Nanobody contacts with a DUF2187 family protein

An arginine on one strand of the target, a DUF2187 family protein from Bacillaceae, lay beneath the CDR3 loop of the starting nanobody, ringed by acidic and aliphatic side chains. All structures here were predicted, and the binding outcomes were computed from their interfaces rather than measured.

The target sequence was: MRSEKRLLHNHSAVKIGDMIKWEREVIQQRQKENVTLTGEVIKINENSVIVRLLDPTLTKLLRIENDLTNVHHNRYSILTS

The starting binder was: QVQLQESGGGLVQAGGSLRLTCALSERIGSISRVGWFRQPPGKEREFVASLRVSDGRLHYTDSVKGRFTISRDNAENTLYLQMNSLKTEDTAVYYCAAWNTGYDLGYPSKYYWGQGTQVTVSS

The two are predicted to dock like this:
């Protein structure tokens, strides 16, 4: 799927309160690793969502100061129940 | 102050079932979600399932969909996790949690955690 098509789809489909998953590349013990993250959408911007991490203990791994992060619309999947 | 206490863990054979129970000692009126997390041996705690208090909407991590069911008894202030078709990779300490996701971007969510209950799935 092209990045622009994914951006347009997610922007139109996502709602505040949706759970999303995305991946990040992190460095642990000098190795690159992909981690899968889950969060709840609390704000929808034109190109991204602001999400609150489901597990706040991951803030250190992600090098962020609180449990909020910004995820571009082309980089996440909306979880369905 | 919200307090959570898990029970129902134990040793079970692969393919078996367990039902975890979480008793909440106080009203959770300011809490937006309740749910279950687990910490496998030597790994980070990970999300399992959640229930949104306002409308009952459920979310599950992919590895448990179709096997685990989260539910709530509002009259008893109790949260359940029914775990079926258990696999050895489900072995973990399971935590009940309650939290408010809030809409205040200046403050992190406040999480309330239980003490955890061990689930061990043997082959």
């Amino acid at each position: 799927m092209r990045s622009e098509k994914r951006l347009l789809h997610n922007h139109s489909a996502v709602k505040i309160g949706d759970m999303i998953k995305w991946e990040r590349e992190v460095i642990q013990q000098r190795q690159k690793e992909n981690v899968t993250l889950t969060g709840e959408v609390i704000k929808i911007n034109e190109n991204s969502v602001i999400v609150r991490l489901l597990d706040p203990t991951l803030t250190k791994l992600l090098r962020i100061e609180n449990d909020l992060t910004n995820v571009h619309h082309n980089r996440y999947s909306i979880l369905t129940s | 102050q919200v307090q959570l206490q898990e029970s129902g863990g134990g040793l079970v054979q692969a393919g078996g079932s367990l039902r975890l129970t979480c008793a909440l000692s106080e009203r959770i009126g300011s809490i937006s979600r309740v749910g279950w997390f687990r910490q496998p041996p030597g790994k980070e705690r990970e999300f399992v399932a959640s229930l949104r208090v306002s409308d009952g909407r459920l979310h599950y991590t992919d590895s448990v969909k179709g096997r685990f069911t989260i539910s709530r008894d509002n009259a008893e202030n109790t949260l359940y996790l029914q775990m079926n078709s258990l696999k050895t990779e489900d072995t973990a300490v399971y935590y009940c949690a309650a939290w408010n996701t809030g809409y205040d971007l200046g403050y992190p969510s406040k999480y309330y955690w239980g003490q955890g209950t061990q689930v061990t799935v043997s082959s």

Residues are numbered sequentially along each chain, without an antibody numbering scheme. The arginine was target R52, approached by several backbone groups of CDR3. Binder L105 packed against target I42, I50 and L68, while binder F37, F47 and W99 met target L54. CDR1 and CDR2 faced target G17, D18 and M19. Each design was made from, and compared with, the best so far, called the baseline.

The first design carried T101P in CDR3, where threonine packed on target E40 and made a backbone hydrogen bond to target R52. The binder's predicted hold was essentially unchanged. Proline packed on target R52 in place of both contacts, an apparently even exchange, and the edit was not kept.

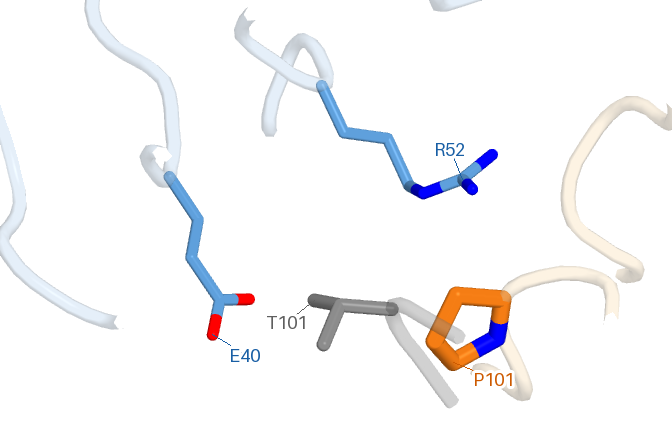
T101P beside target E40 and R52, with the old side chain gray, the new one orange and target residues blue. These views use one predicted model apiece and draw its polar contacts as dashes; a bond that most other predictions lack is treated as absent in the text.

R33Y replaced a CDR1 arginine that formed a salt bridge with target E40 and a hydrogen bond to the backbone of target G17. In the model, the edit left the binder worse at binding, and no reliable pose emerged. Tyrosine has no positive charge to pair with the glutamate, which probably contributed.

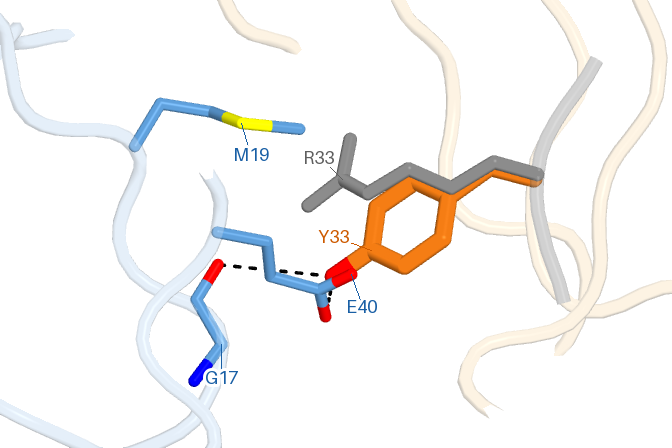
R33Y with target G17, M19 and E40.

G102Y and S109Y were made together in CDR3. The glycine only grazed target I42 and R52, whereas the serine hydrogen-bonded to target R52 and D67. The computed verdict was reduced binding. The complex could not be placed with confidence; the rings may have crowded the loop, though neither could be blamed alone.

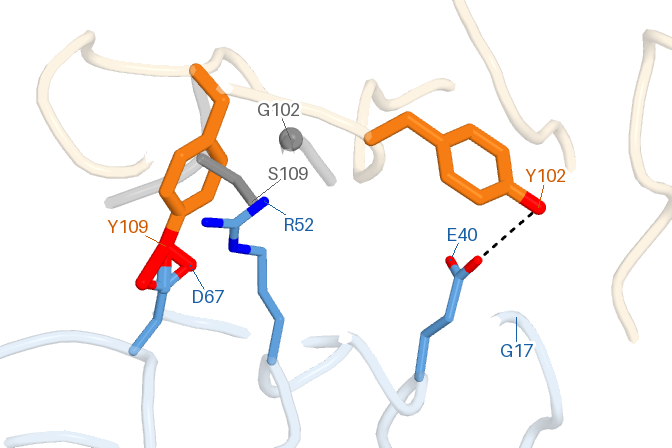
G102Y and S109Y with target G17, E40, R52 and D67.

H59K altered a CDR2 histidine that rested on target M19. With this edit, the predicted hold loosened and the pose became uncertain. A flexible, charged lysine plausibly covers a methionine less well than a flat ring does.

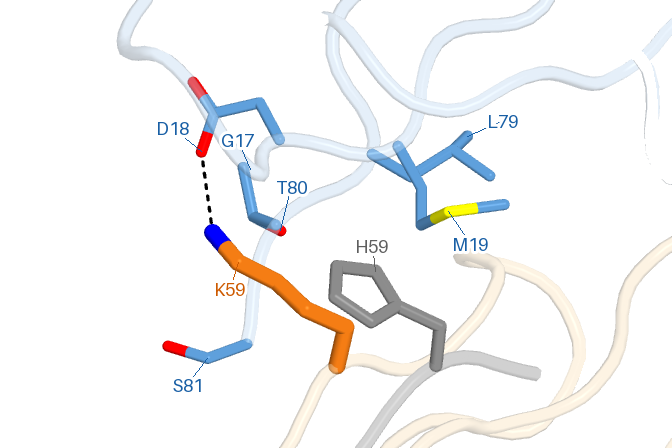
H59K with target G17, D18, M19 and L79.

The next design combined T101Q and P108D in CDR3. The threonine touched target E40 and R52, and the proline lay at the fringe of target R52, N66 and D67. The pair appeared to make the modelled binder worse at binding. No dependable structure showed why, although aspartate might have loosened the loop or repelled target D67.

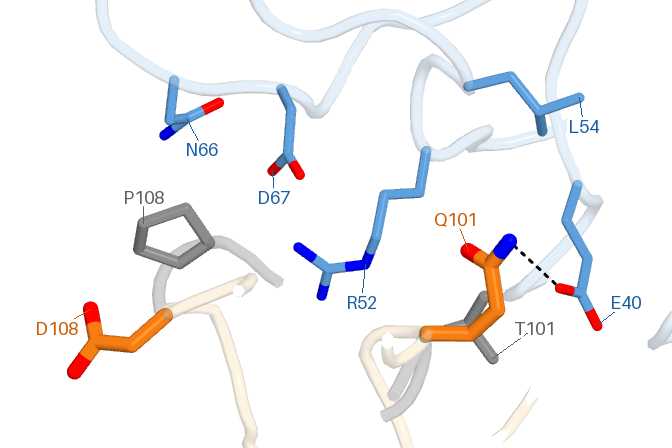
T101Q and P108D with target E40, R52, N66 and D67.

G102R and Y111R changed the lightly contacting glycine and a CDR3 tyrosine that packed on target L54 and P56 and hydrogen-bonded to the backbone of target L53 and L54. The predicted verdict was greatly improved binding, and this design became the baseline. Binder R111 preserved those hydrogen bonds and added a salt bridge to target D67, while the backbone of binder R102 bonded to target R52. The new charge pair was a plausible cause, but the two edits were not separated.

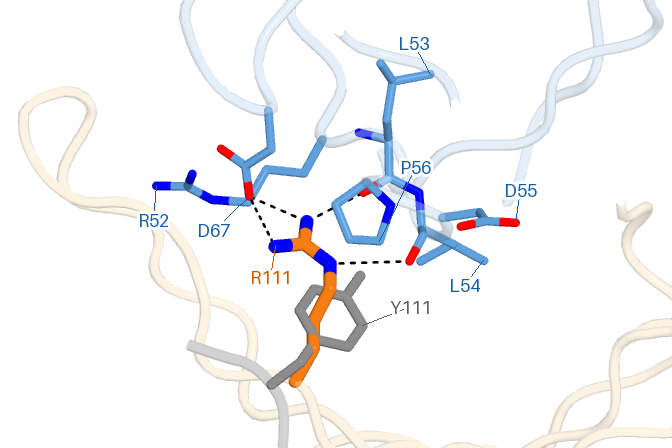
Y111R with target L53, L54, P56 and D67.

R33F was then paired with Y103I. Binder R33 bonded to target G17 and E40 and packed on target M19; Y103, in CDR3, packed on target I16 and I42 and hydrogen-bonded to target E40. The computed hold loosened sharply, leaving no trustworthy pose. Both edits stripped polar partners from the glutamate, a likely cost that echoed R33Y.

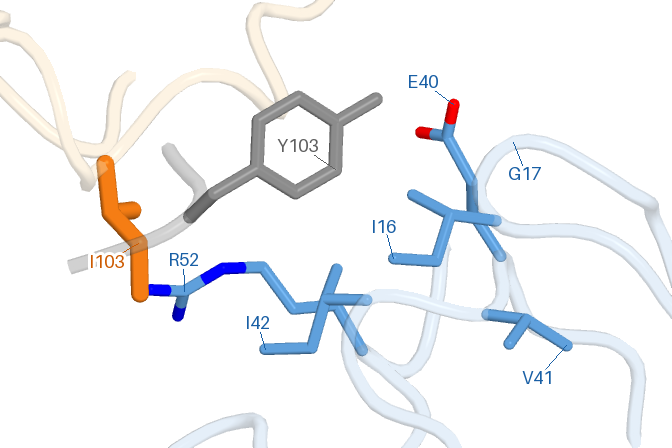
Y103I, laid onto the earlier design's pose, with target I16, E40 and I42.

R102P and R111T replaced both new arginines, the first bonded through its backbone to target R52 and the second paired with target D67. In the model, this left the binder worse at binding. Proline and threonine only brushed target R52 and L54, respectively, so the lost polar contacts probably accounted for the decline.

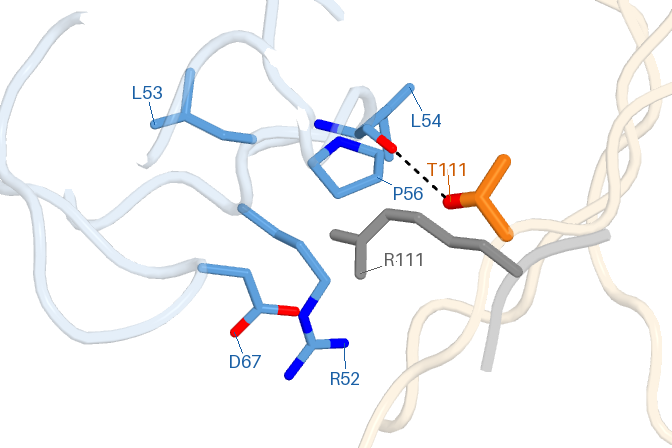
R111T with target R52, L54, P56 and D67.

R57W changed a CDR2 arginine that, in this baseline, made only glancing contact with target D18 and S81. The verdict was lower predicted binding. Tryptophan packed on target D18, but the binder's own R52 lost its hydrogen bond to target G17. A positive charge may suit the neighbourhood of the aspartate better than a bulky ring.

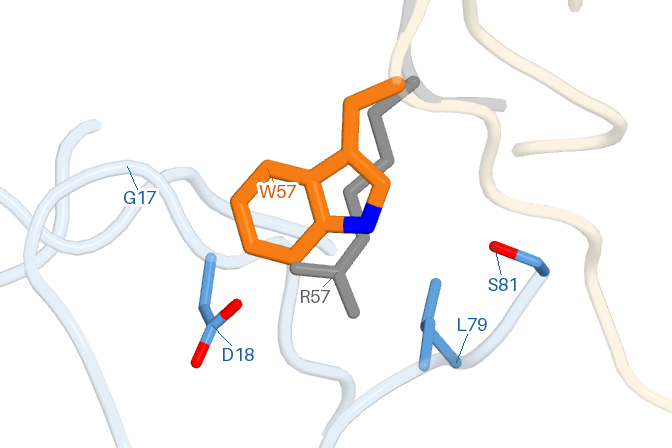
R57W with target G17, D18, L79 and S81.

R111T was next made alone, removing the arginine that reached target D67 and the backbone of target L53 and L54. The modelled hold loosened. Threonine retained only packing on target P56, and binder Y103, L105 and Y107 also lost contacts. In this setting the shorter side chain seemed unable to replace the arginine's polar links.

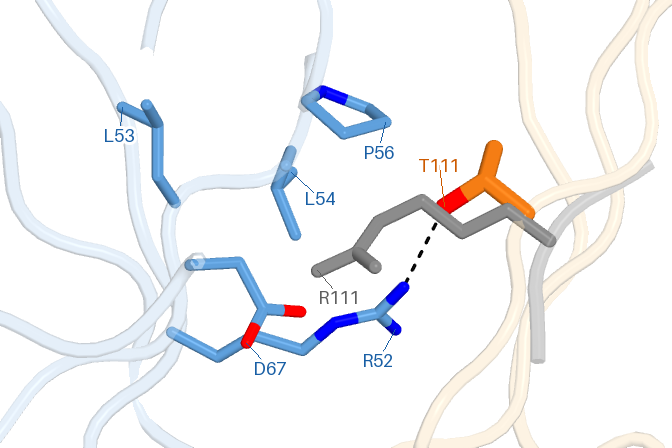
R111T with target L53, L54, P56 and D67.

Another design joined H59W to R111T, changing that same arginine and the histidine lying on target M19 and L79. In the model, the binder became far better at binding, and both edits entered the baseline. Tryptophan spread across target G17, D18, M19 and L79 and hydrogen-bonded to D18, and binder Y60 gained a backbone bond with target T80. Binder T111 now bonded to target R52 and the backbone of target L54. Because R111T alone had been unfavourable, the gain pointed to tryptophan, whose broad ring offers both a hydrophobic face and a hydrogen-bond donor.

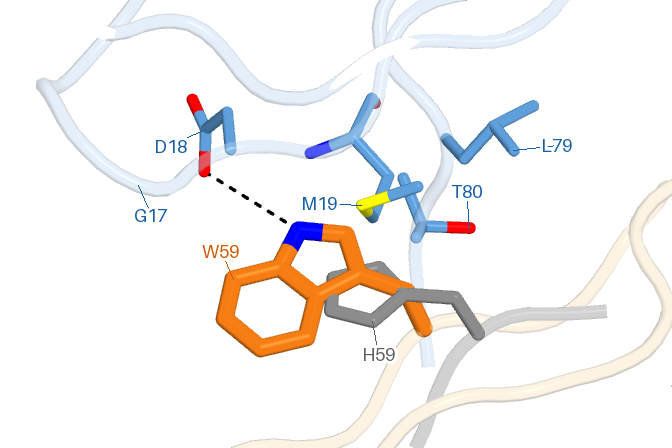
H59W with target G17, D18, M19, L79 and T80.

L58F in CDR2 and K110F in CDR3 replaced residues that scarcely reached the target, the leucine near T80 and S81 and the lysine near R52. The computed verdict was reduced binding. Binder F58 packed on target S81 and the backbone of F110 bonded to target R52, but binder W59 and W99 lost their hydrogen bonds to target D18 and E40. The added contacts may have displaced more valuable ones.

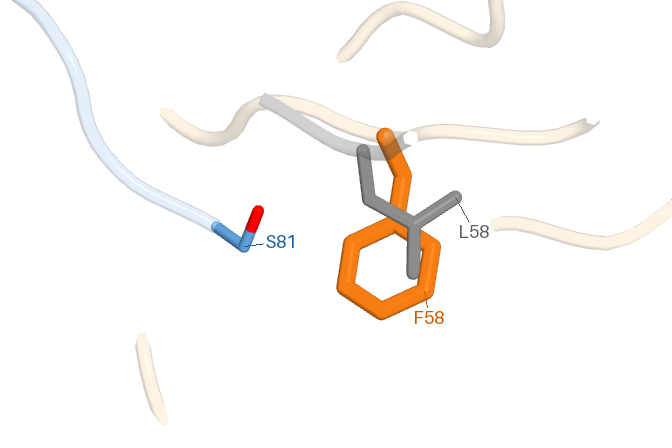
L58F with target S81.

R102P was then made by itself, at an arginine that by now only skimmed target I42. The predicted hold stayed about the same, and the baseline was retained. Proline packed on target R52, and binder S109 regained a hydrogen bond to target D67. The arginine side chain therefore seemed dispensable in this setting.

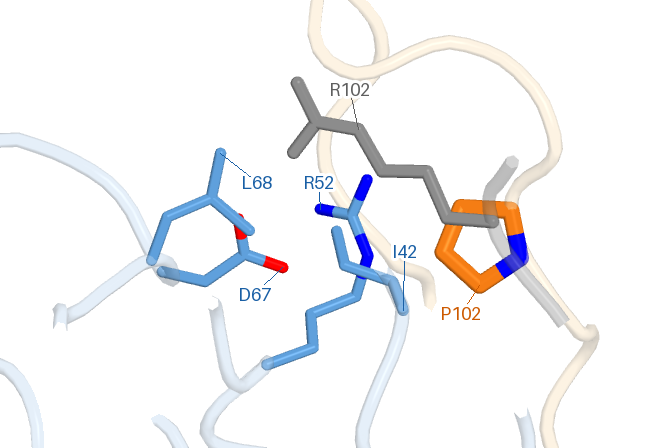
R102P with target I42, R52, D67 and L68.

L58I and Y103M altered the peripheral leucine and a tyrosine now packing only on target I16. The modelled binder appeared no better or worse at binding, and neither edit was kept. Isoleucine remained marginal and methionine found no consistent partner, suggesting that the contact with target I16 contributed little.

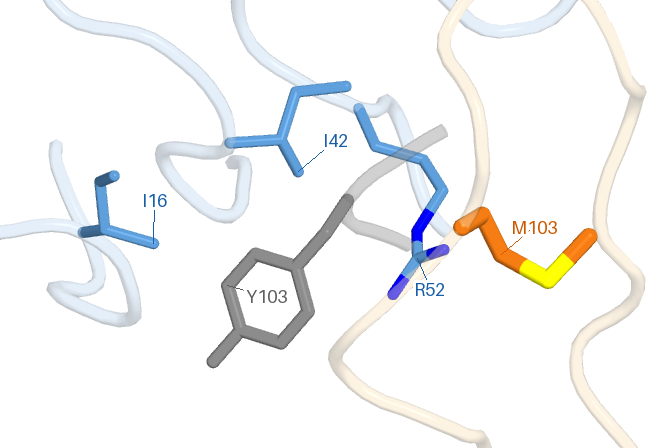
Y103M with target I16, I42 and R52.

W59H and T101L changed the tryptophan spanning target G17, D18, M19 and L79 and the threonine now hydrogen-bonded to target E40. The predicted verdict was weaker binding. Histidine reached only target M19 and L79, leucine packed on target E40 without bonding, and binder Y60 lost its link to target T80. Either edit could have contributed, although the result agreed with a preference for tryptophan.

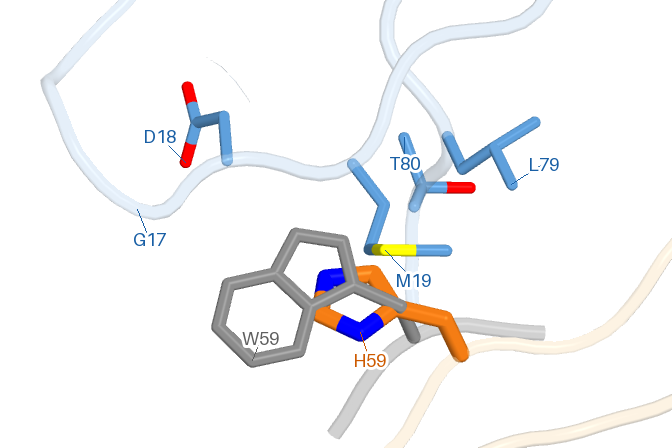
W59H with target G17, D18, M19, L79 and T80.

Y107K replaced a CDR3 tyrosine that no longer had any persistent contact with the target. With this edit, the predicted hold tightened, and the design became the baseline. Lysine made no lasting contact either, and binder R33 ceased to pack on target G17, so the contacts did not explain the gain.

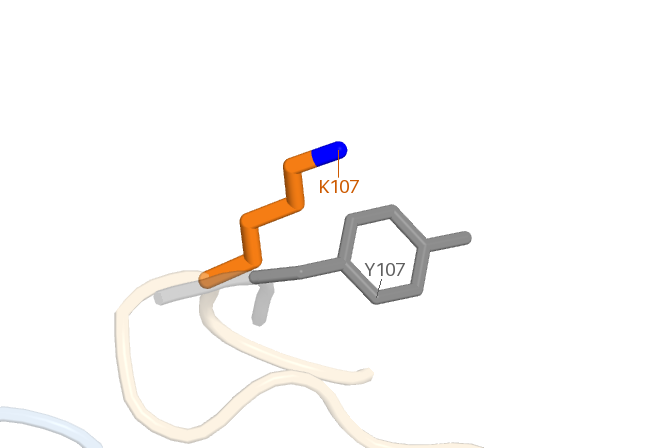
Y107K, with no target residue close enough to be drawn.

W59R and S109G replaced the tryptophan on target D18, M19 and L79 and the serine hydrogen-bonded to target R52. In the model, the pair left the binder worse at binding and was not kept. Arginine packed on target M19, L79 and T80 and bonded to the backbone of L79, but missed D18; the glycine backbone bonded to target D67. Losing the ring, the serine hydroxyl or both was the likely cost.

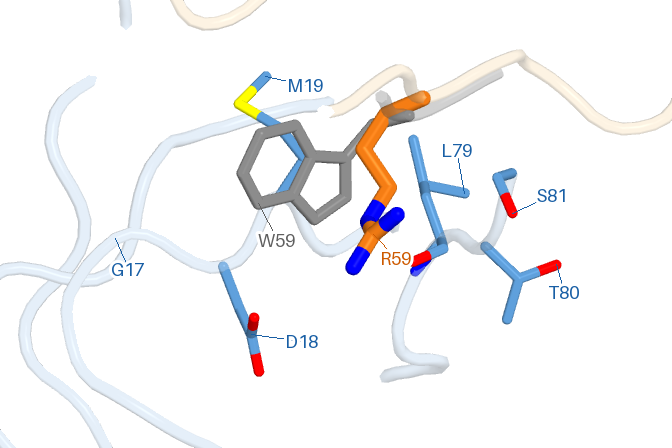
W59R with target D18, M19, L79 and T80.

The best design overall was thus the one completed by Y107K. It differed from the start by H59W, G102R, Y107K and Y111T, and had a confidently modelled interface and far better predicted binding.

Its sequence was: QVQLQESGGGLVQAGGSLRLTCALSERIGSISRVGWFRQPPGKEREFVASLRVSDGRLWYTDSVKGRFTISRDNAENTLYLQMNSLKTEDTAVYYCAAWNTRYDLGKPSKTYWGQGTQVTVSS

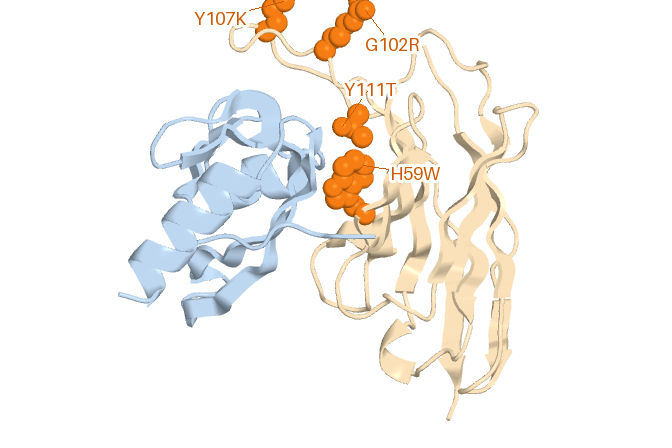
The final complex, with the target pale blue, the binder pale orange and side chains that differ from the start as orange spheres.

For this target, the predictions favoured tryptophan at binder position 59, covering target M19 and L79 and bonding to D18, and arginine at positions 33 and 57, facing target E40 and D18. Position 111 suited a polar side chain able to reach the backbone of target L54: arginine did better alongside H59, but threonine served alongside W59. The small S109 bonded to target R52, and lysine was preferred to tyrosine at 107 for reasons that remained unclear. Hydrophobic contacts completed the interface, with binder L105 on target I42, I50 and L68 and binder F37 and W99 on target L54, although these positions were never varied.

Position 102 tolerated proline as well as arginine. The predictions argued against aromatic replacements at 33 or 57 and against lysine at 59. From paired edits only, they also counselled caution over arginine at 59, tyrosine or glycine at 109, and added rings at the margins of the site.